The binder covered a largely helical patch on the bacterial endoribonuclease HigB. Two phenylalanines and a pair of alanines gave this surface a nonpolar core, with acidic, basic and amide side chains around it.

Target sequence: MEVRLSDMELRFKSKGLKCLYDGEPGGVPSEMVGKLKKLLFALENAETLEQLRKFPGWKLHPLKGGSKDWWSLTVTGNWRLVFRYHEGTNTATGLDLIDYH

Starting minibinder, 93 residues: MSKKLRKTIEEQAKAGFLSKKHADLIIEALDPATLADPKEFRKATKDMKVKDPKAAEKLIKALMKDYDKEKNVKKKIILMKFVLKFVEILLKQ

The predicted pose of the binder on its target:
Amino acid sequence: MEVRLSDMELRFKSKGLKCLYDGEPGGVPSEMVGKLKKLLFALENAETLEQLRKFPGWKLHPLKGGSKDWWSLTVTGNWRLVFRYHEGTNTATGLDLIDYH
Amino acid sequence: MSKKLRKTIEEQAKAGFLSKKHADLIIEALDPATLADPKEFRKATKDMKVKDPKAAEKLIKALMKDYDKEKNVKKKIILMKFVLKFVEILLKQ
């Protein structure tokens, strides 16, 4: 039995994002595939969420409005990759792709 | 490894901002002959330091450019792990 050495565990709400993570891009807008792949790849290789804070265009920030465990990364335009982060287990849950108009 | 990334690594090492040991580690980890085991990556980079924040920023930028062009999955993992490691180092300064 091999020990998993992925630094952050990812759990998905969006089926399209899960499929993209598994190598099937058809469930997300095609123009976002490259950026989403990069964001998901960075997340799964991160030892802490803070490691993504220094990417200016990614605009990592907590979501306002009552849920202090939720975070946002900019995909393109008004589209955001959102997730709840669990520091104790280094796990991102509820990964979803949201259009903020 | 691109010529740009190699030059960036060597310049930071010559300037004393990145140790020769760690510069060689990055170069060797991206060579086809050496496979970076994630467990070994954590072990090998545990004491990694960069003495100048701008050096870390230059390394991050160069590594990310190579990541964007790289097609080999194992090399993409190694490149991203070094990017994230230098971000971690930058945040501690």

Binder helix 5 made most of the contacts. Its Lys76, Ile77 and Met80 gathered around target Phe41, while its Val83, Leu84 and Val87 lay against target Phe55. Salt bridges joined binder Lys81 to target Asp7, binder Asp68 to target Lys38, and binder Arg42 to target Glu47.

All structures and effects on binding here are a prediction model's presumably reasonable guesses, not measurements. Each mutant was built on the best design so far, the incumbent, and compared with it.

## Mutant 1: K4E

Variant K4E was predicted to be affinity-enhancing. Position 4 lies in binder helix 1, and neither lysine nor glutamate kept a steady contact with the target there. Elsewhere, binder Pro38 came to rest against target Asp7, and binder Glu88 gained a hydrogen bond to target Gln51. The charge reversal may have acted indirectly, but the contacts did not show how. K4E was carried forward.

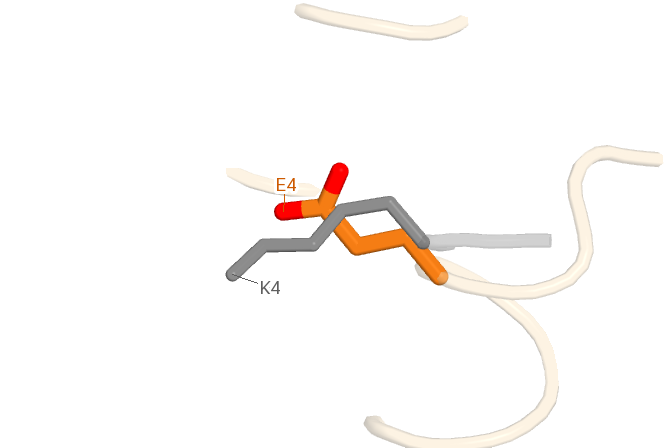
K4E is shown with the old side chain gray and the new one orange; target residues, blue in close-ups, are too distant to appear. Only one of the repeated predictions is pictured each time, with dashes for its possible hydrogen bonds; a bond that most other predictions lack is treated as absent in the text.

## Mutant 2: I77A

Placed in the incumbent, I77A seemed unfavorable to predicted binding. Ile77, in binder helix 5, leaned on target Phe41, and alanine still reached that ring. Binder Leu84 gained contact with target Leu52 and binder Lys85 formed a salt bridge with target Glu47, while binder Val87 lost target Gln51. A methyl group covers less of an aromatic ring than isoleucine does, which probably outweighed the gains. Ile77 stayed.

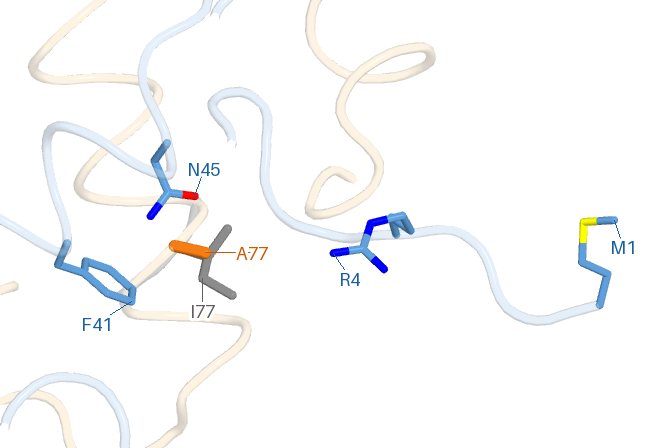
I77A is shown with target Met1, Arg4, Phe41 and Asn45.

## Mutant 3: K76T

For the binder carrying K76T, the modelled association was strongly disfavored relative to the incumbent. Lys76 of binder helix 5 had rested against target Phe41; with threonine, the binder could no longer be placed reliably. Lysine's long hydrocarbon stem can serve as a packing surface. Threonine is shorter and, being beta-branched, less suited to a helix, so either property may have mattered. Lys76 was retained.

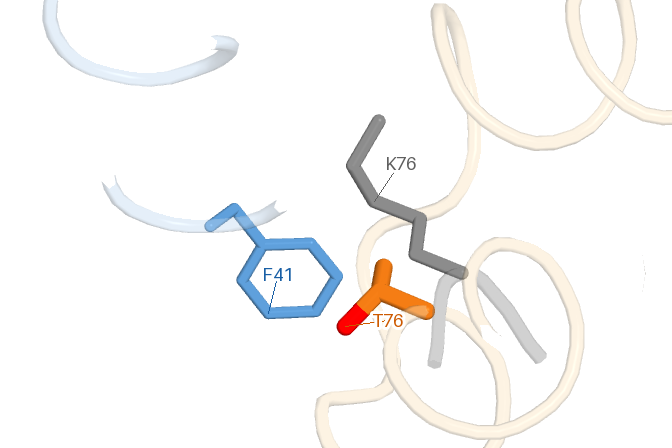
K76T is shown beside target Phe41.

## Mutant 4: R42K

With R42K, predicted affinity was greatly diminished versus the incumbent. Arg42, in binder helix 3, had formed a salt bridge with target Asp7 and lain against target Glu47. Lysine held no lasting contact, and binder Pro38 also parted from target Asp7. Since the charge was unchanged, arginine's reach or its broad guanidinium group may have made the difference. The substitution was dropped.

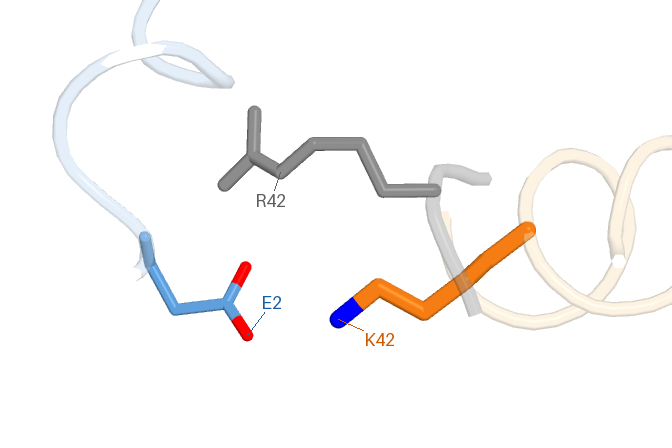
R42K is shown with target Glu2, the old binder laid onto the new pose.

## Mutant 5: L91A

For this binder, L91A was predicted to help binding greatly. Near the end of binder helix 5, leucine had touched target Lys54, whereas alanine touched both Glu50 and Lys54. Binder Leu84 added contacts with target Ala42 and Leu52, and binder Lys81 gained a hydrogen bond to the backbone of target Asn45. Removing bulk beside these charged residues plausibly let the helix settle more closely.

Binder Pro38 lost target Asp7, and binder Arg42 lost both Asp7 and Glu47, so those contacts alone could not explain the earlier R42K result. L91A joined K4E in the incumbent.

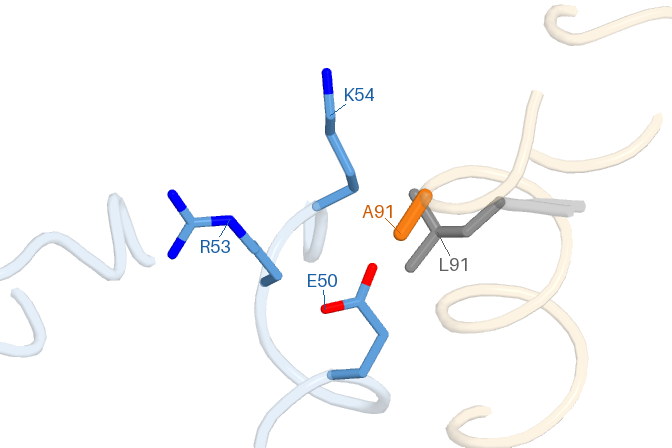
L91A is shown with target Glu50, Arg53 and Lys54.

## Mutant 6: K76H+I77L+V87F

Under K76H+I77L+V87F, computed binding was far worse. All three positions lie in binder helix 5, where Lys76 and Ile77 had met target Phe41 and Val87 had nestled among target Gln51, Leu52, Lys54 and Phe55. The mutant had no dependable placement. Phenylalanine may have crowded its site, or packing around target Phe41 may have been disturbed, but no single substitution could be blamed. None was kept.

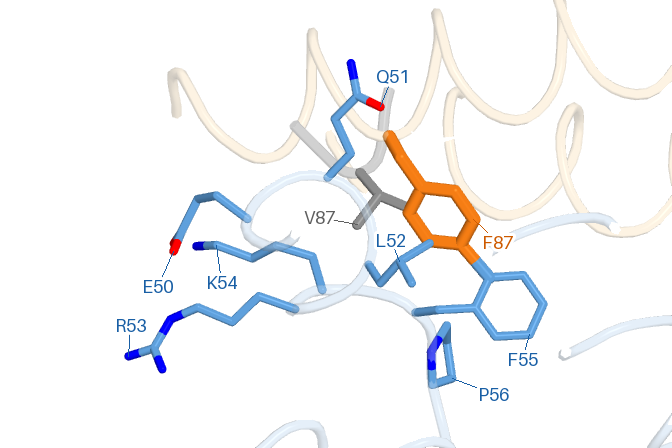
V87F is shown with target residues including Gln51, Leu52, Lys54 and Phe55.

## Mutant 7: M64I

Variant M64I was predicted to be affinity-lowering. From binder helix 4, Met64 had reached both Lys38 and Phe55 of the target; isoleucine reached only Phe55. A long, flexible side chain probably spanned the two better than a short, branched one. Met64 remained.

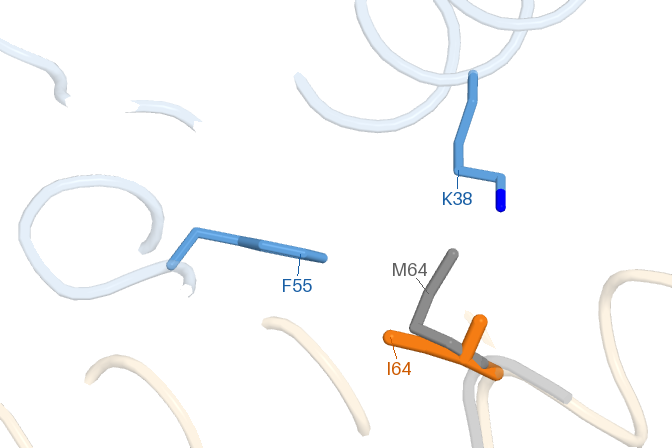
M64I is shown with target Lys38 and Phe55.

## Mutant 8: V87N

In the incumbent, V87N seemed inconsequential for predicted binding. Valine at this helix 5 position had contacted target Gln51, Leu52, Lys54 and Phe55. Asparagine kept the last two and hydrogen-bonded to the backbone of Gln51. Binder Pro38 and Arg42 regained the contacts they had lost with L91A, but binder Met64 left target Phe55, binder Leu90 left target Lys54, and binder Lys81 lost its hydrogen bond to target Asn45. Gains and losses apparently balanced, and the incumbent stood.

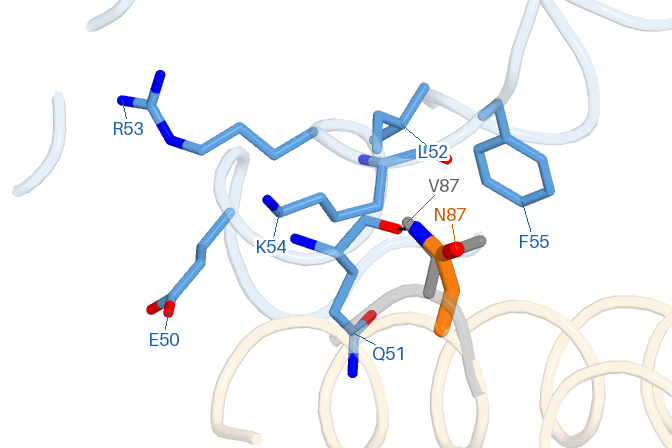
V87N is shown with target Glu50 through Phe55.

## Mutant 9: A13K

With A13K, the modelled association was on par with the incumbent. Neither residue at this position in binder helix 1 engaged the target steadily. Contacts shifted elsewhere: binder helix 3 gained some with target Leu5 and Asp7, while helix 5 lost some with target Asn45 and Leu52. The exchange brought no evident advantage, and Ala13 stayed.

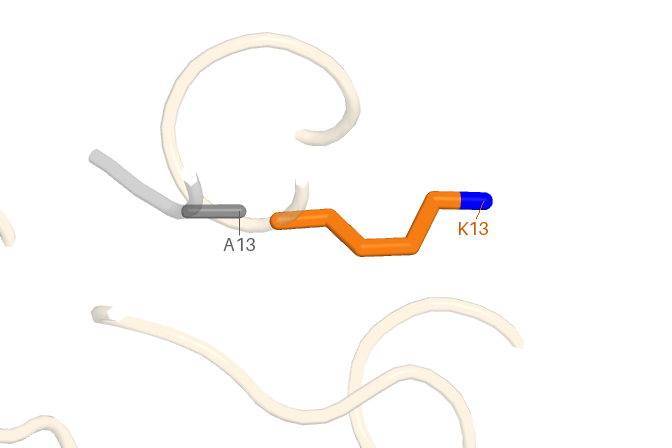
A13K is shown with no target residue near enough to draw.

## Mutant 10: S19A

With S19A, predicted affinity was retained from the incumbent. Ser19 sat in a binder loop without a stable target contact, and alanine made none either. Its hydroxyl group appeared to matter little to the interface. The substitution was not adopted.

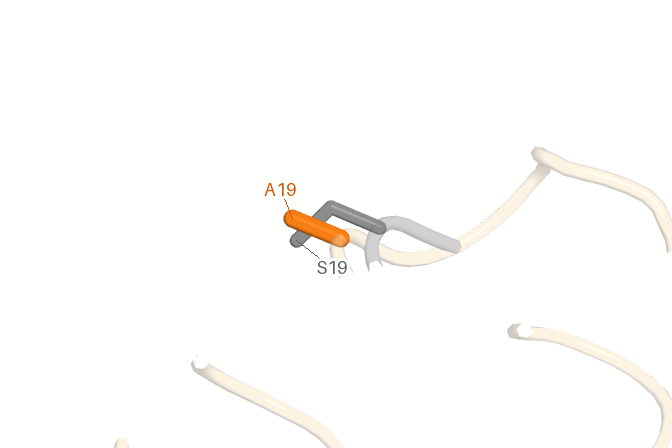
S19A is shown with no target residue within drawing range.

## Mutant 11: L84N

For this binder, L84N was expected to hinder binding severely. In the middle of binder helix 5, Leu84 had fitted among target Ala42, Asn45, Ala46, Gln51 and Leu52. With asparagine, no trustworthy bound arrangement emerged. The two side chains are similar in shape, but burying an amide costs its hydrogen bonds to water, and a site lined partly by alanines and leucine probably could not repay that cost. Leu84 was kept.

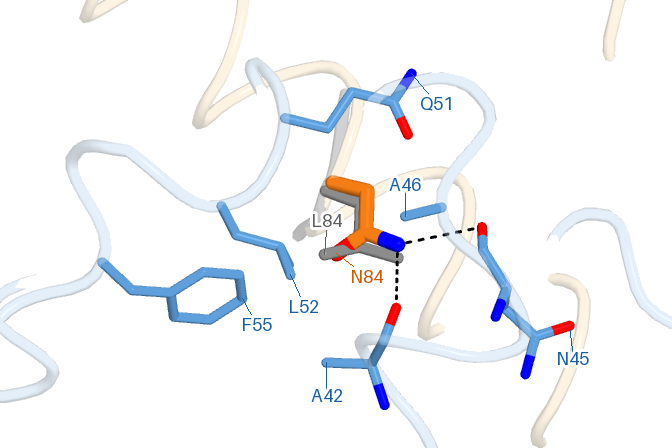
L84N is shown with target Ala42, Asn45, Ala46, Gln51, Leu52 and Phe55.

## Mutant 12: T8V+A15K+V87N

Under T8V+A15K+V87N, predicted binding was better. Positions 8 and 15, in binder helix 1, had no persistent target contact before or after. Binder Asn87 again traded valine's packing against target Gln51 and Leu52 for a hydrogen bond to the Gln51 backbone. Binder Pro38 and Arg42 recovered their contacts, while binder Lys81 lost its bond to target Asn45 and binder Leu90 left target Lys54.

V87N alone had been neutral, so the gain presumably involved one or both helix 1 substitutions, perhaps together with it. Binder Met64 kept target Phe55 this time, but the contacts offered little other explanation. All three substitutions entered the incumbent.

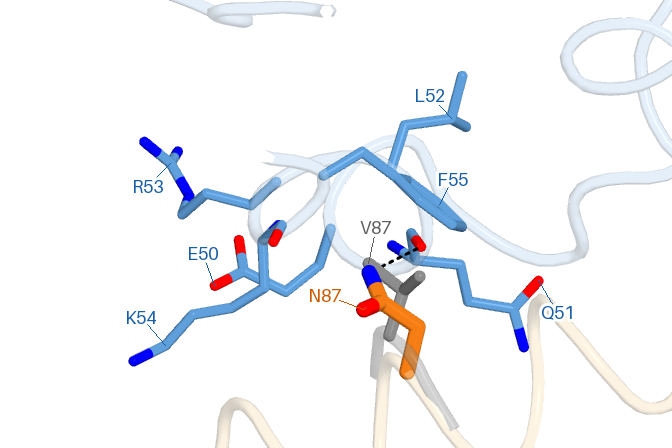
V87N is shown among target Glu50, Gln51, Leu52, Arg53, Lys54 and Phe55.

## Mutant 13: P32K

Variant P32K was computed to be affinity-enhancing. Position 32, in binder helix 2, made no steady target contact with either residue, so the contacts did not explain the result. Replacing proline frees the backbone and lysine adds a positive charge, either of which might have acted indirectly. P32K was carried forward.

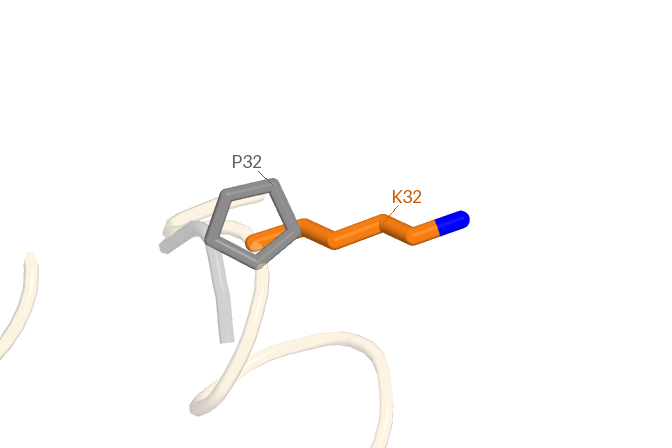
P32K is shown with no target residue close enough to include.

## Mutant 14: D68Q+V83I+K85Y

Placed in the incumbent, D68Q+V83I+K85Y seemed highly unfavorable to modelled binding. Asp68 of binder helix 4 had paired with target Lys38. On binder helix 5, Val83 had pressed against target Phe55, and Lys85 had only grazed target Glu47 and Gln51.

The mutant adopted a different pose, in which Gln68 brushed target Trp70 and Arg84, Ile83 just reached target Leu63, and Tyr85 lay against target Tyr100. Losing the salt bridge or crowding Phe55 could have dislodged the binder, but the three effects could not be separated. The incumbent was unchanged.

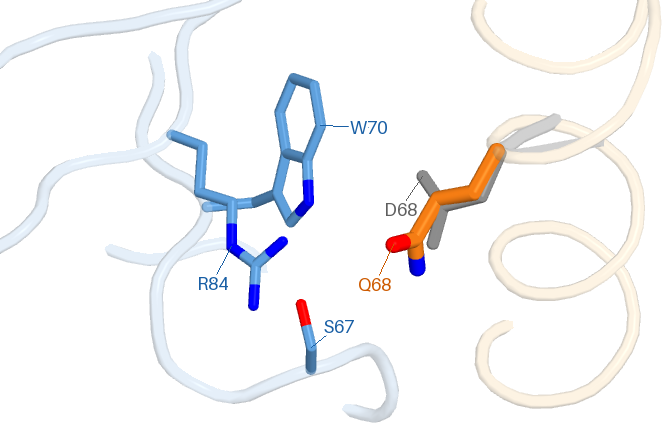
D68Q is shown with target Ser67, Trp70 and Arg84, the old binder laid onto the new pose.

## Mutant 15: N87M

For the binder carrying N87M, the predicted association was on par with the incumbent. Asn87 of binder helix 5 had hydrogen-bonded to the backbone of target Gln51 and Arg53 and touched Phe55. Methionine gave up those bonds and lay along target Lys54 and Phe55. Binder Lys85 gained a salt bridge to target Glu47, while binder Met64 and Leu84 lost target Trp58 and Ala42, respectively. Packing apparently served about as well as hydrogen bonding here, and Asn87 stayed.

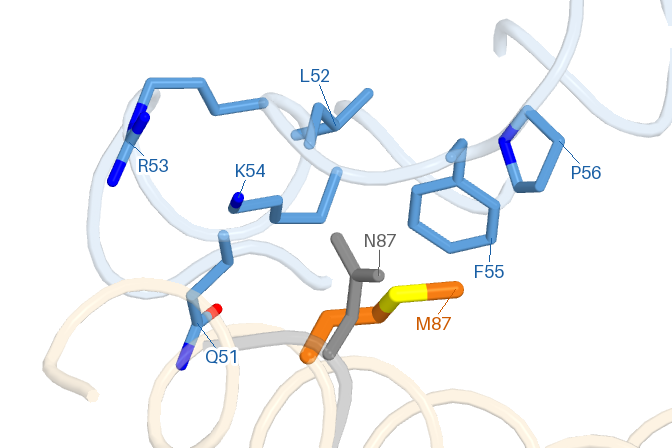
N87M is shown with target Gln51 through Pro56.

## Mutant 16: K81S

With K81S, predicted affinity was sharply diminished versus the incumbent. Lys81, in binder helix 5, had formed a salt bridge with target Asp7, whereas serine held no stable contact. Serine lacks both the charge and the length for that pairing, which suggested that the bridge was an important anchor. Lys81 was retained.

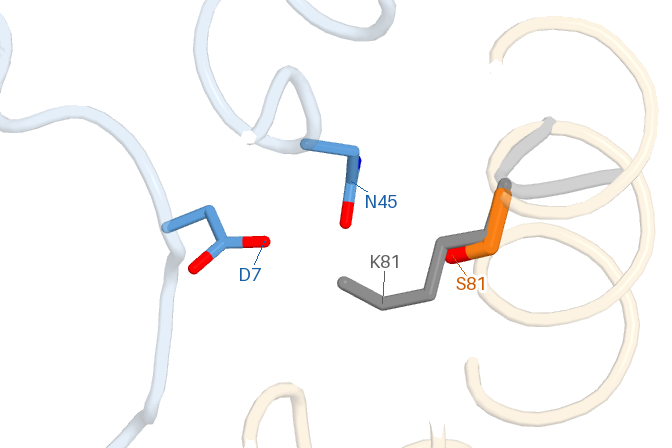
K81S is shown with target Asp7 and Asn45.

## The resulting design

The best design overall was mutant 13, carrying K4E+T8V+A15K+P32K+V87N+L91A. It was predicted to bind far better than the starting design, and its interface was modelled with confidence.

Final sequence: MSKELRKVIEEQAKKGFLSKKHADLIIEALDKATLADPKEFRKATKDMKVKDPKAAEKLIKALMKDYDKEKNVKKKIILMKFVLKFNEILAKQ

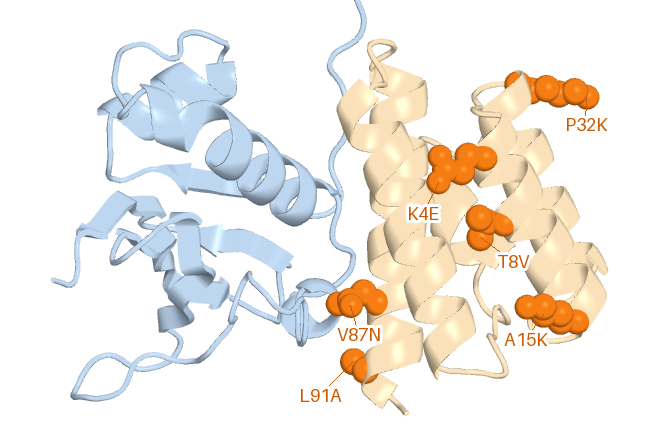
The whole final complex is shown with the target pale blue, the binder pale orange, and side chains that differ from the start as orange spheres.

## What the predictions favored

The predictions favored a binder helix with close nonpolar packing across target Phe41 and Phe55. Leucine suited binder position 84, beside target Ala42, Ala46 and Leu52. Target Phe41 was best served by the long stem of binder Lys76 and the bulk of Ile77, alongside Tyr67 and Met80, which were never varied. Flexible methionine was preferred to isoleucine at binder position 64.

Around that core, the predictions favored binder Lys81 opposite target Asp7 and arginine at binder position 42, near target Glu47. Binder Asp68 and Val83 also remained, though neither was tested alone. Position 91 did much better with a small alanine than with leucine, while position 87 accepted valine, asparagine or methionine. Some substitutions away from the interface helped too, for reasons the contacts left open.

The changes to avoid, by these predictions, were shortening the binder side chains at 42, 64, 76, 77 or 81, putting a polar group at 84, and restoring bulk at 91.